The surface we are looking at is a stretch of β-strands, with loops alongside, on a lipocalin-like domain-containing protein from Dyadobacter. It mixes charged and polar side chains with glycines and aromatic rings, and the binder covering it is a nanobody.

Here is the target, which may be one domain of the full protein: MKKVISLISFTLLFGLTAFQCSDSDAEGEQRLCCAMPPCSDVASLSGTWRLVAYQNNVSGILDSDPDIEGRGVVFTFTDSGKDGKINGHTVANEIEGAYTISSACGLTIDTFGGTKVGEPGWSGKAWLASGATGSYKRNGNQLVLGFQNGEYRMIFKKQ

And here is the starting nanobody: QLQLVESGGGLVQAGGSLRLSCTASGFSFVMGWFRQGPGKEREFVASIRWISGRTYYADSVKGRFTISRDNAKNTLYLQMNSLKSEDTAVYYCAAISRGYYPSPTREESFDYWGKGTRVTVSS

Folding the sequences together gives this model.
């Protein structure tokens, strides 16, 4: 009775705690491992990417390119190791920049600049800020960029 | 404050060559060369986007002048070949330090300027 109650109580207590998360084995059970999505197929942004939409980080609503047949926003990323260059254009302007990538798909825009002529509003949102930090996710022909405190993420398709 | 120091000017005979250099004390988005001939307004010669290396040339110098840069030394170059008397001018190194600018070839976009180096092409 005492030992059985103690074992049963411990087992029931342990069984109750074992319900958390977690049908998980002890190893697969670590919350930290269970929640690990692959951040990127490849630890590189290299490629030529056309911006297709901004996506609101809270609502998930897409703000898509209003002129898919037009010039658009096209950025070419070229990295070697952790350092990279950005070249390309928005709808109205030429741009260039430099970036650094880090572990866990970290991204820092070291510098960003370009020409200053009139921009459509949608295209103007594509301007990156020097010093901005965030993350990238690359899955096949899709690249997603997000920045800390940003309202939306940027969704690119490989050209 | 960005500082630009030109060198390499001098006297050269028509058909000759000269190489100008400009060392910058810091980063800029665009560097370029302008020139002012006797009795003339200052005019665009060539510029280069620093990160990408994309170049721009005035029509009057295309095929004869080559702009280039050395990122490690923060140095801009202008190789001037097949020089003509019309190329006689004070050559100014200039830079765009601002992240936004109207054009990589228009004088008003450039916010830093060197003192200039004189090039004289004799016949």
């Amino acid at each position: 009775m005492k030992k059985v109650i103690s074992l049963i109580s411990f087992t029931l207590l342990f069984g109750l705690t074992a319900f958390q998360c977690s049908d998980s084995d002890a190893e697969g059970e670590q919350r930290l491992c269970c929640a690990m999505p692959p951040c990127s197929d490849v630890a590189s942004l290299s490629g030529t990417w056309r911006l297709v939409a901004y996506q609101n980080n809270v609502s998930g609503i897409l703000d898509s390119d209003p002129d898919i047949e037009g010039r658009g926003v096209v950025f070419t990323f070229t990295d070697s190791g952790k350092d990279g260059k950005i070249n390309g254009h928005t709808v109205a302007n030429e741009i260039e920049g430099a970036y650094t990538i880090s572990s866990a798909c970290g991204l820092t825009i070291d510098t960003f600049g370009g020409t200053k002529v009139g921009e459509p509003g949608w295209s103007g949102k594509a301007w990156l800020a020097s010093g901005a930090t965030g993350s990238y996710k690359r899955n096949g022909n899709q690249l997603v960029l997000g920045f800390q405190n940003g309202e939306y993420r940027m969704i690119f398709k490989k050209q | 404050q960005l500082q630009l120091v030109e060198s390499g000017g001098g006297l050269v005979q028509a058909g000759g060559s000269l190489r100008l250099s400009c060392t910058a004390s810091g980063f800029s988005f665009v560097m370029g060369w302008f020139r002012q001939g006797p009795g003339k307004e200052r005019e665009f010669v060539a510029s280069i986007r620093w990160i990408s290396g994309r170049t721009y040339y005035a029509d009057s110098v295309k095929g004869r002048f080559t702009i280039s840069r050395d990122n490690a030394k923060n140095t801009l170059y202008l190789q001037m070949n097949s020089l003509k008397s019309e190329d006689t001018a004070v050559y100014y190194c200039a830079a765009i330090s601002r992240g936004y600018y109207p054009s990589p070839t228009r004088e008003e976009s450039f916010d830093y300027w060197g003192k200039g180096t004189r090039v004289t092409v004799s016949s």

All the structures and binding effects are model predictions, so experiments might tell a different story. Numbering runs sequentially along each chain and follows no antibody scheme.

At the outset, the binder's Phe29, in CDR1, rests against target Phe112 and Gly113. In CDR2, Arg49, Ile51, Ser52 and Arg54 gather around target Glu94 and Glu96. In CDR3, Gly99 and Tyr101 pair with the target backbone around Gly114, while Tyr100 lies against target Lys116 and Trp127. Each candidate is made from, and compared with, the best design so far, which we call the parent.

## Candidate 1: Phe29Thr

We begin with Phe29Thr, and the predicted verdict is a loss. The parent's ring covers target Phe112 and Gly113, whereas with threonine the binder has no reliable placement. A small polar side chain plausibly cannot cover that patch, and we keep phenylalanine.

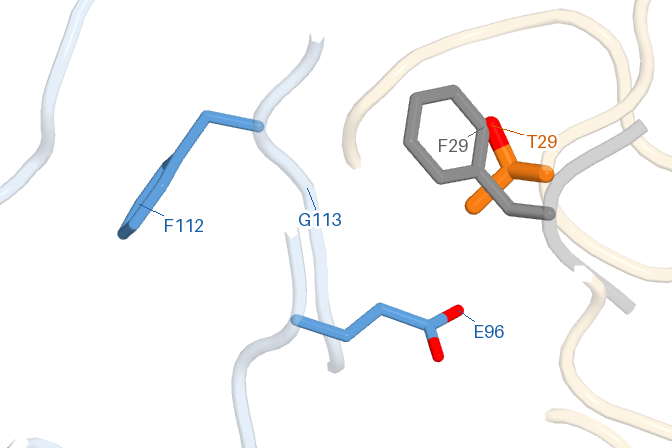
Phe29Thr is shown near target Glu96, Phe112 and Gly113, with the old side chain gray, the new one orange and target residues blue. Each close-up shows one of several predicted models, with close polar atoms joined by dashes; only those that persist from model to model count as bonds in the text.

## Candidate 2: Arg54His

If the binder takes on Arg54His, its engagement with the target is expected to stay about the same. Arginine forms a salt bridge with target Glu94, and histidine makes no lasting contact. The bridge therefore seems dispensable in this parent, which stays in place.

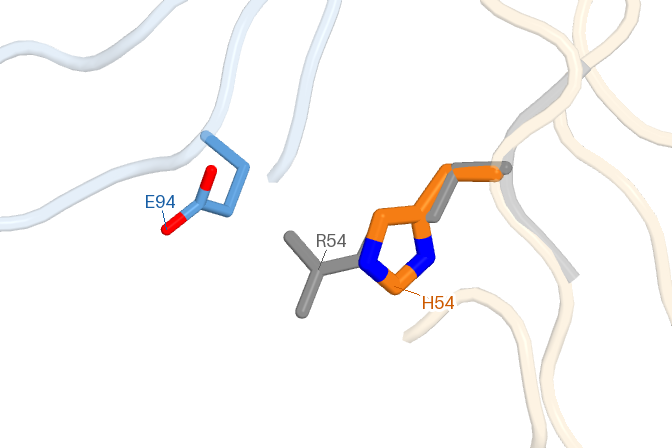
Arg54His is shown with target Glu94.

## Candidate 3: Phe29Tyr and Tyr101Leu

For Phe29Tyr with Tyr101Leu, the predicted change in binding is a decrease. One substitution adds a hydroxyl beside target Phe112 and Gly113, and the other removes a ring lying along target Gly114 and Thr115. The resulting complex is uncertain, and we cannot divide the blame. Neither is kept.

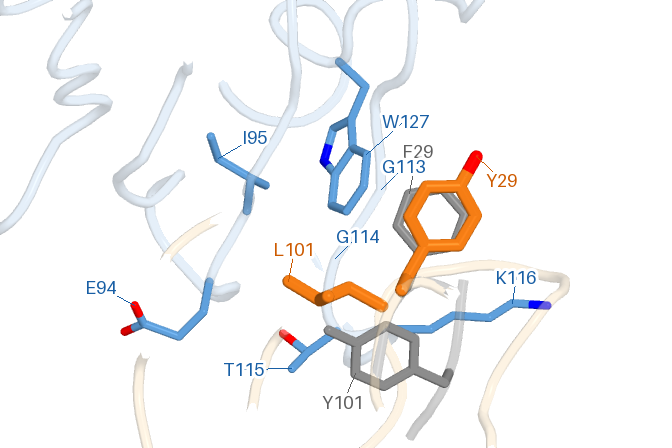
Phe29Tyr and Tyr101Leu are laid onto the parent's pose, near target Gly113, Gly114, Thr115 and Lys116.

## Candidate 4: Ile51Arg

The Ile51Arg variant is predicted to bind less strongly. Isoleucine nestles against target Lys85, Glu96 and Gly97, while the arginine variant finds no convincing position. A long, positive side chain may fit poorly beside that lysine, and isoleucine stays.

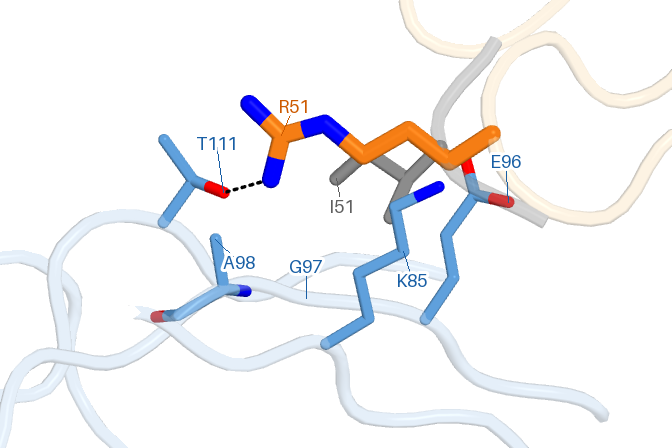
Ile51Arg is shown among target Lys85, Glu96, Gly97 and Thr111.

## Candidate 5: Ser52Ile

Next is Ser52Ile, and the computed verdict is a large gain. Serine's hydrogen bonds to target Glu96 give way to isoleucine packing against target Asn87. Elsewhere, binder Phe29 now touches Glu96, binder Tyr101 hydrogen-bonds to it, and binder Ile51 gains a backbone hydrogen bond to target Lys85.

The larger, nonpolar side chain appears to help the whole interface settle, repaying the lost polar contacts. This candidate becomes the parent.

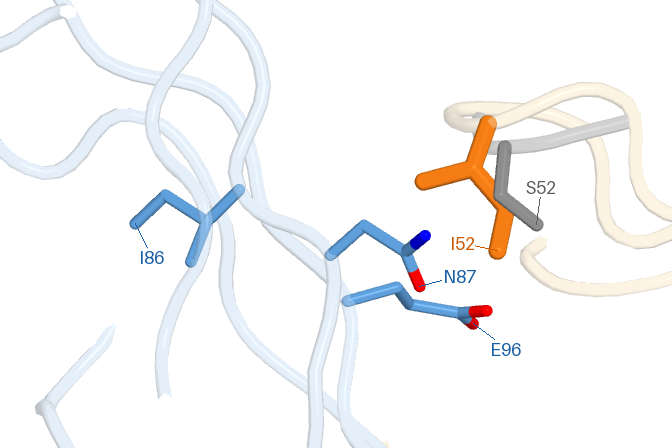
Ser52Ile is shown beside target Ile86, Asn87 and Glu96.

## Candidate 6: Tyr100Met

With Tyr100Met, engagement is expected to be badly impaired. Tyrosine lies against target Lys116 and Trp127, and with methionine the binding arrangement becomes unclear. In this parent, at least, a flexible chain seems unable to stand in for the flat ring. We stay with tyrosine.

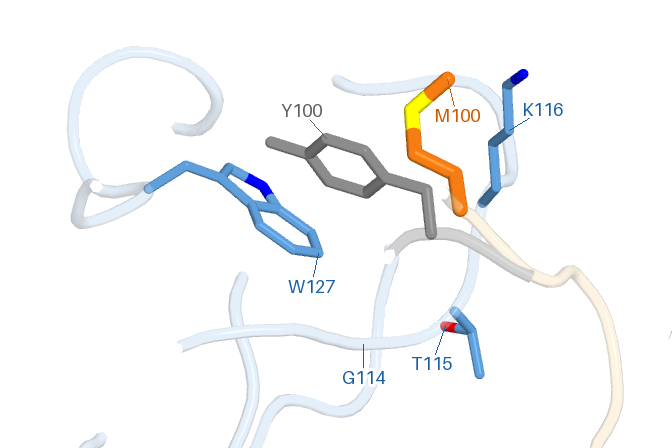
Tyr100Met is laid onto the parent's pose, near target Lys116 and Trp127.

## Candidate 7: Arg49Asn and Tyr100Asp

Arg49Asn with Tyr100Asp brings a large decrease in predicted binding. The parent's Arg49 forms a salt bridge with target Glu96 and a hydrogen bond to the backbone of target Ile95. The variant has no trustworthy geometry to compare. Aspartate may be too short and polar to pack against target Lys116 and Trp127, but either substitution could be responsible, and both are dropped.

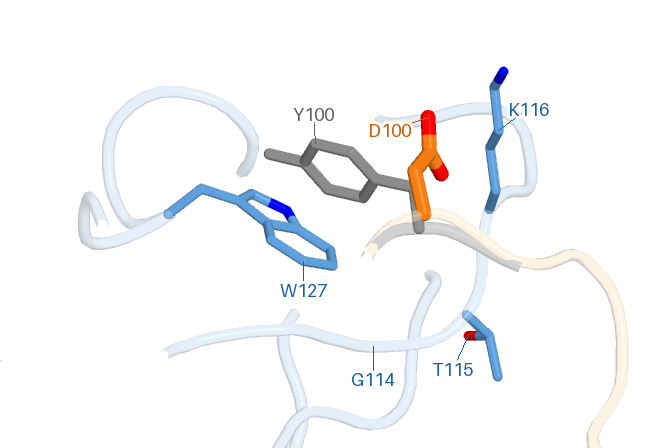
Tyr100Asp is overlaid on the parent's pose, beside target Lys116 and Trp127.

## Candidate 8: Ile51Leu and Ile52Ser

The variant with Ile51Leu and Ile52Ser is predicted to bind far less strongly. In the parent, Ile51 meets target Lys85, Gly97 and Thr111, and Ile52 meets target Asn87. The variant cannot be placed with confidence. Undoing the helpful substitution at 52 is a likely cause, although leucine's share is unknown. The parent stands.

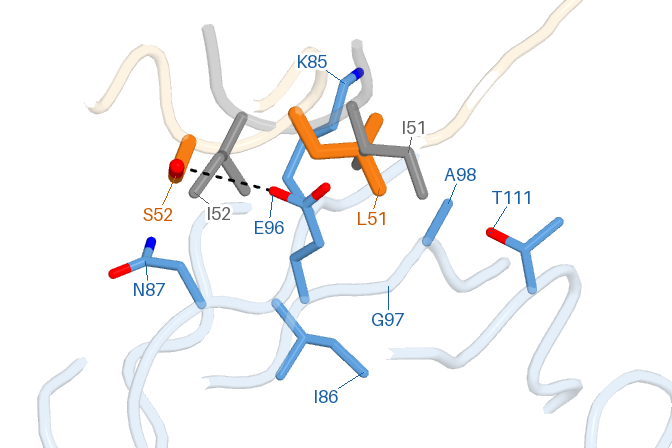
Ile51Leu and Ile52Ser are shown with target Lys85, Asn87, Gly97 and Thr111.

## Candidate 9: Arg49Thr

For Arg49Thr, the predicted verdict is a gain. Threonine replaces arginine's salt bridge and packing at target Glu96 with a hydrogen bond, and gives up the bond to target Ile95. Binder Phe27 now reaches target Thr111, Ile52 reaches target Lys85, and Ile51 adds a backbone hydrogen bond to Glu96. Meanwhile, binder Phe29 and Tyr101 let go of Glu96, and Arg54 loses its bridge to target Glu94.

So a design can shed salt bridges and still improve, perhaps because a compact polar residue lets CDR2 sit more snugly on the strands. This is our new parent.

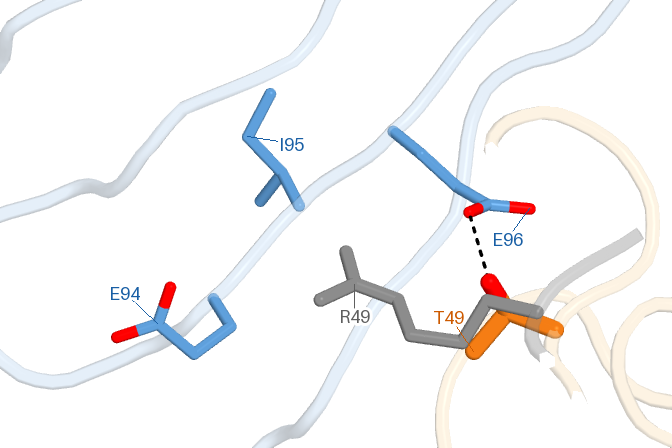
Arg49Thr is shown beside target Glu94, Ile95 and Glu96.

## Candidate 10: Phe29Ile and Arg54Tyr

If the binder takes on Phe29Ile and Arg54Tyr, its modelled engagement is severely impaired. By now Phe29 spans target Thr111, Phe112 and Gly113, while Arg54 hydrogen-bonds to target Asn87 and the Ile95 backbone. No dependable complex emerges for the variant. Losing either the flat ring or arginine's hydrogen-bond donors could explain that, and we keep both residues.

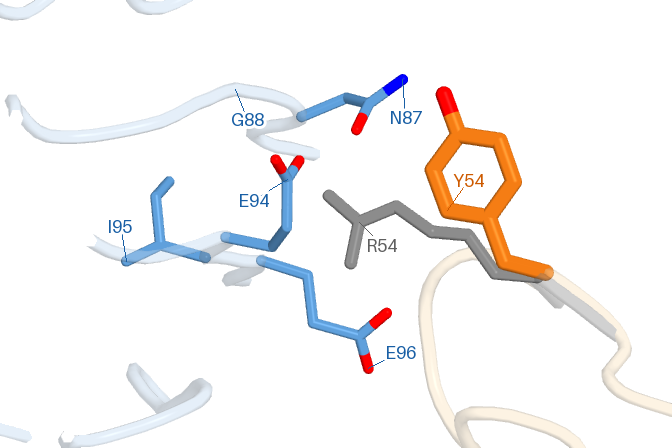
Arg54Tyr is laid onto the parent's pose, near target Asn87, Gly88 and Ile95.

## Candidate 11: Gly53Ala and Tyr101Phe

With Gly53Ala and Tyr101Phe, predicted binding falls sharply. Binder Gly53 only grazes target Glu96, and Tyr101 bonds to target Gly114 and Lys116 through its backbone, which phenylalanine shares. Those contacts don't explain the result, and the variant's placement is uncertain. The CDR2 turn may need glycine, or the tyrosine hydroxyl may matter. The parent is unchanged.

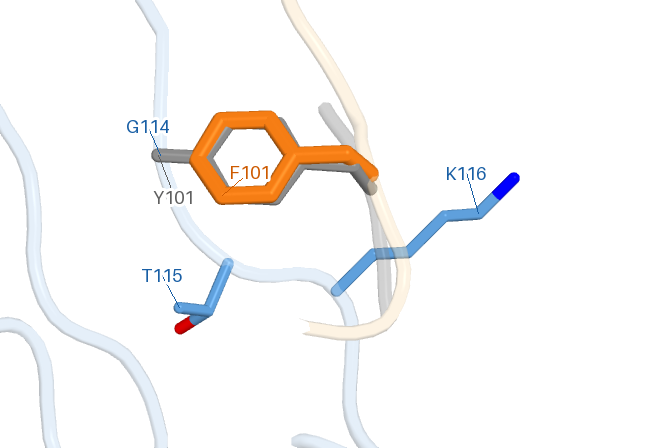
Tyr101Phe is shown against target Gly114, Thr115 and Lys116.

## Candidate 12: Gly99Ser

The Gly99Ser variant is expected to bind about as strongly as the parent. Serine keeps the backbone-to-backbone hydrogen bond with target Gly114, which makes sense for a contact that uses no side chain. Binder Trp50 gains a backbone hydrogen bond to target Glu96, without evident benefit, and this candidate is set aside.

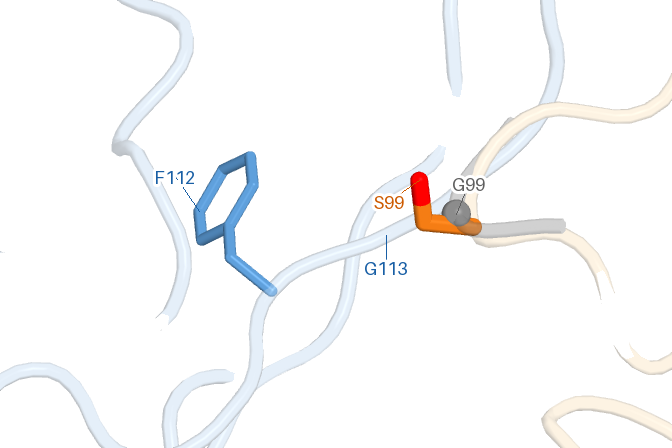
Gly99Ser is shown near target Phe112 and Gly113.

## Candidate 13: Phe29Tyr and Tyr100Phe

For Phe29Tyr with Tyr100Phe, the computed verdict is neutral. Tyr29 holds on to target Gly113 but loses Thr111 and Phe112, and Phe100 meets target Lys116 and Trp127 just as tyrosine does. Keeping both rings seems sufficient here, though opposing effects could be cancelling. We retain the parent.

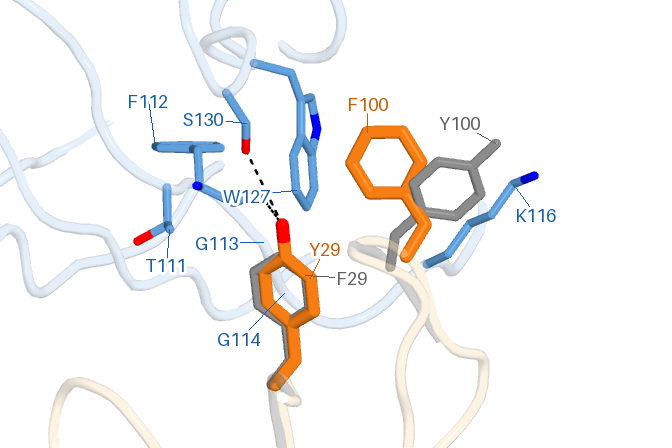
Phe29Tyr and Tyr100Phe are shown with target Thr111, Phe112, Gly113, Lys116 and Trp127.

## Candidate 14: Arg54Val

Give the binder Arg54Val, and its engagement is predicted to be greatly impaired. Arginine's hydrogen bonds to target Asn87 and the Ile95 backbone disappear, valine finds no stable partner, and binder Ile52 loses touch with target Ile86.

Recall that histidine is tolerated in the starting design, where arginine pairs with target Glu94. The position seems to have grown more important as its partners changed, and arginine stays.

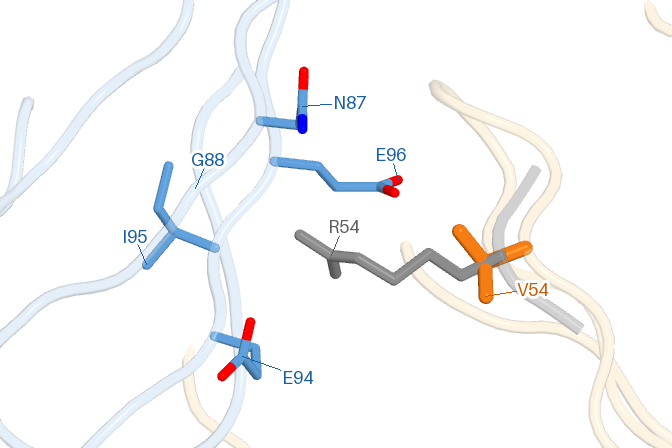
Arg54Val is shown near target Asn87, Glu94 and Ile95.

## Candidate 15: Ile51Leu and Ile52Ser

Ile51Leu and Ile52Ser return on the current parent, and the predicted change is a large decrease. Leu51 keeps target Glu96 and Gly97 but loses Lys85 and Thr111. Ser52 hydrogen-bonds to Glu96 but gives up isoleucine's packing across target Lys85, Ile86 and Asn87. Binder Phe27 also leaves Thr111.

Binder Arg54 regains its salt bridge with target Glu94, but that apparently cannot replace broad packing across the strands. Both isoleucines remain.

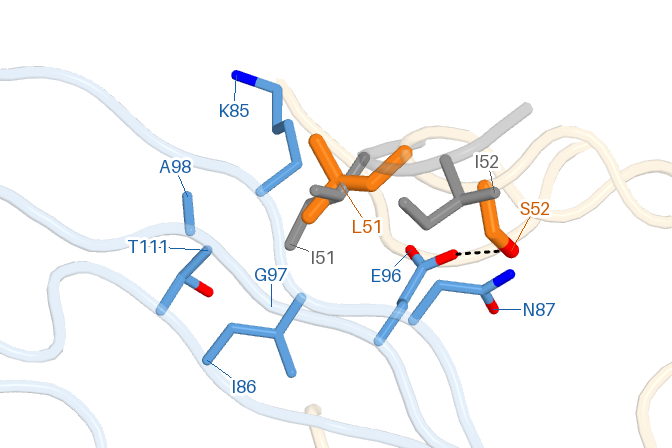
Ile51Leu and Ile52Ser are shown among target Lys85, Ile86, Asn87, Glu96 and Thr111.

## Candidate 16: Gly99Ser and Tyr100Met

The variant with Gly99Ser and Tyr100Met is predicted to bind more strongly. Ser99 keeps the backbone bond to target Gly114, and Met100 takes over the packing against target Lys116 and Trp127, so the contacts offer no clear reason.

Serine alone is neutral on this parent, and methionine alone is very costly on an earlier one. Methionine may therefore depend on Ser99, on the rearrangement that comes with Thr49, or on both. We carry the pair forward.

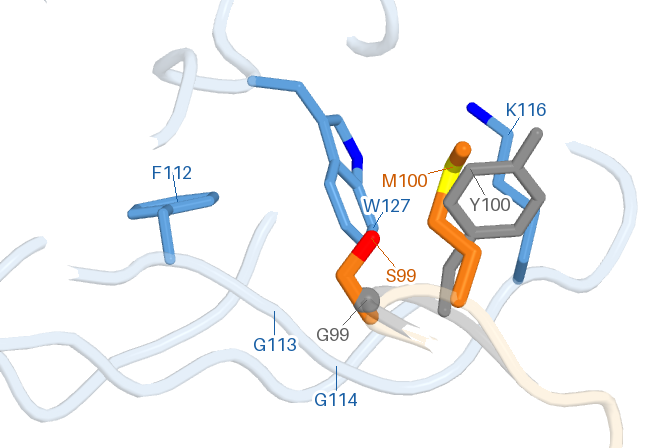
Gly99Ser and Tyr100Met are shown with target Gly114, Lys116 and Trp127.

## Candidate 17: Ser99Leu and Tyr101Asp

For Ser99Leu with Tyr101Asp, the predicted verdict is a heavy loss. Both parent residues pair with the backbone of target Gly114, and Tyr101 also with that of Lys116, whereas the variant has no well-defined fit. Bulk at 99, or a charge replacing the ring at 101, could disturb this close approach. Neither is adopted.

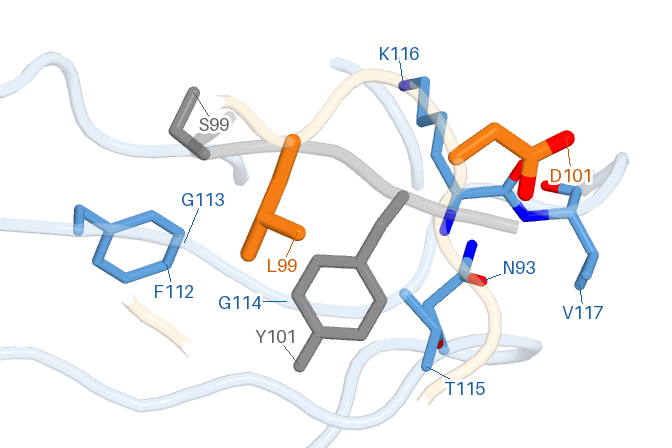
Ser99Leu and Tyr101Asp are laid onto the parent's pose, along target Phe112 through Val117.

## Candidate 18: Thr49Tyr and Pro102Ser

If the binder takes on Thr49Tyr and Pro102Ser, its engagement is expected to suffer greatly. Tyr49 leans on target Glu94 and Glu96 without threonine's hydrogen bond, and binder Arg54 loses its bond to the target Ile95 backbone. Residue 102 only brushes target Thr115 and Val117 either way. Crowding at 49 is plausible, but so is a looser CDR3 without proline, and the parent stands.

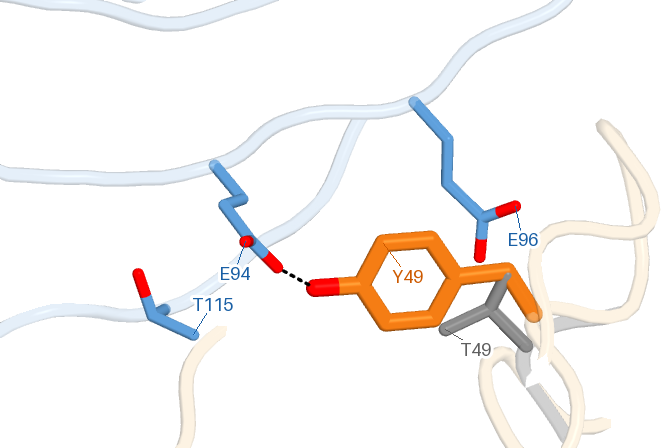
Thr49Tyr is shown near target Glu94, Glu96 and Thr115.

## What this target asks of a binder

The best design overall is candidate 16, which carries Arg49Thr, Ser52Ile, Gly99Ser and Tyr100Met. It is predicted to bind far better than the starting nanobody, and its interface is modelled with confidence.

Here is its sequence: QLQLVESGGGLVQAGGSLRLSCTASGFSFVMGWFRQGPGKEREFVASITWIIGRTYYADSVKGRFTISRDNAKNTLYLQMNSLKSEDTAVYYCAAISRSMYPSPTREESFDYWGKGTRVTVSS

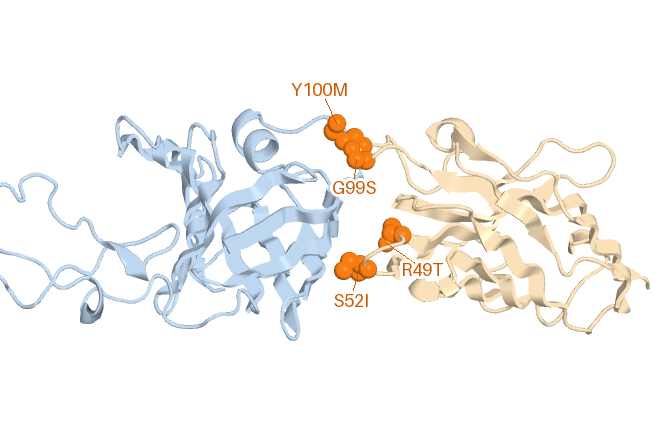
The whole final complex is shown with the target pale blue, the binder pale orange and the side chains that differ from the start as orange spheres.

In CDR2, the predictions favor close packing supported by hydrogen bonds. That means isoleucines at 51 and 52, covering the target strands around Lys85, Asn87 and Glu96, and a compact threonine at 49 bonding to Glu96. At 54 they favor arginine, which reaches target Asn87 and the backbones of Gly88 and Ile95. Outside the loop, binder Arg69 sits near target Lys85, a possible repulsion that no candidate tests.

In CDR1, they favor an aromatic ring at 29 over target Thr111 to Gly113, with binder Phe27 alongside. In CDR3, they favor a small residue at 99 and tyrosine at 101, both pairing with the target backbone. Position 100 suits a sizeable hydrophobic side chain against target Lys116 and Trp127, either a ring or, in the company of Thr49 and Ser99, methionine.

The predictions argue against threonine at 29, arginine at 51, serine at 52 and valine at 54. With less certainty, since these come in pairs, they discourage aspartate at 100 or 101 and extra bulk at 53 or beyond serine at 99. Across this surface, they favor broad packing and backbone hydrogen bonds over salt bridges to the target's glutamates.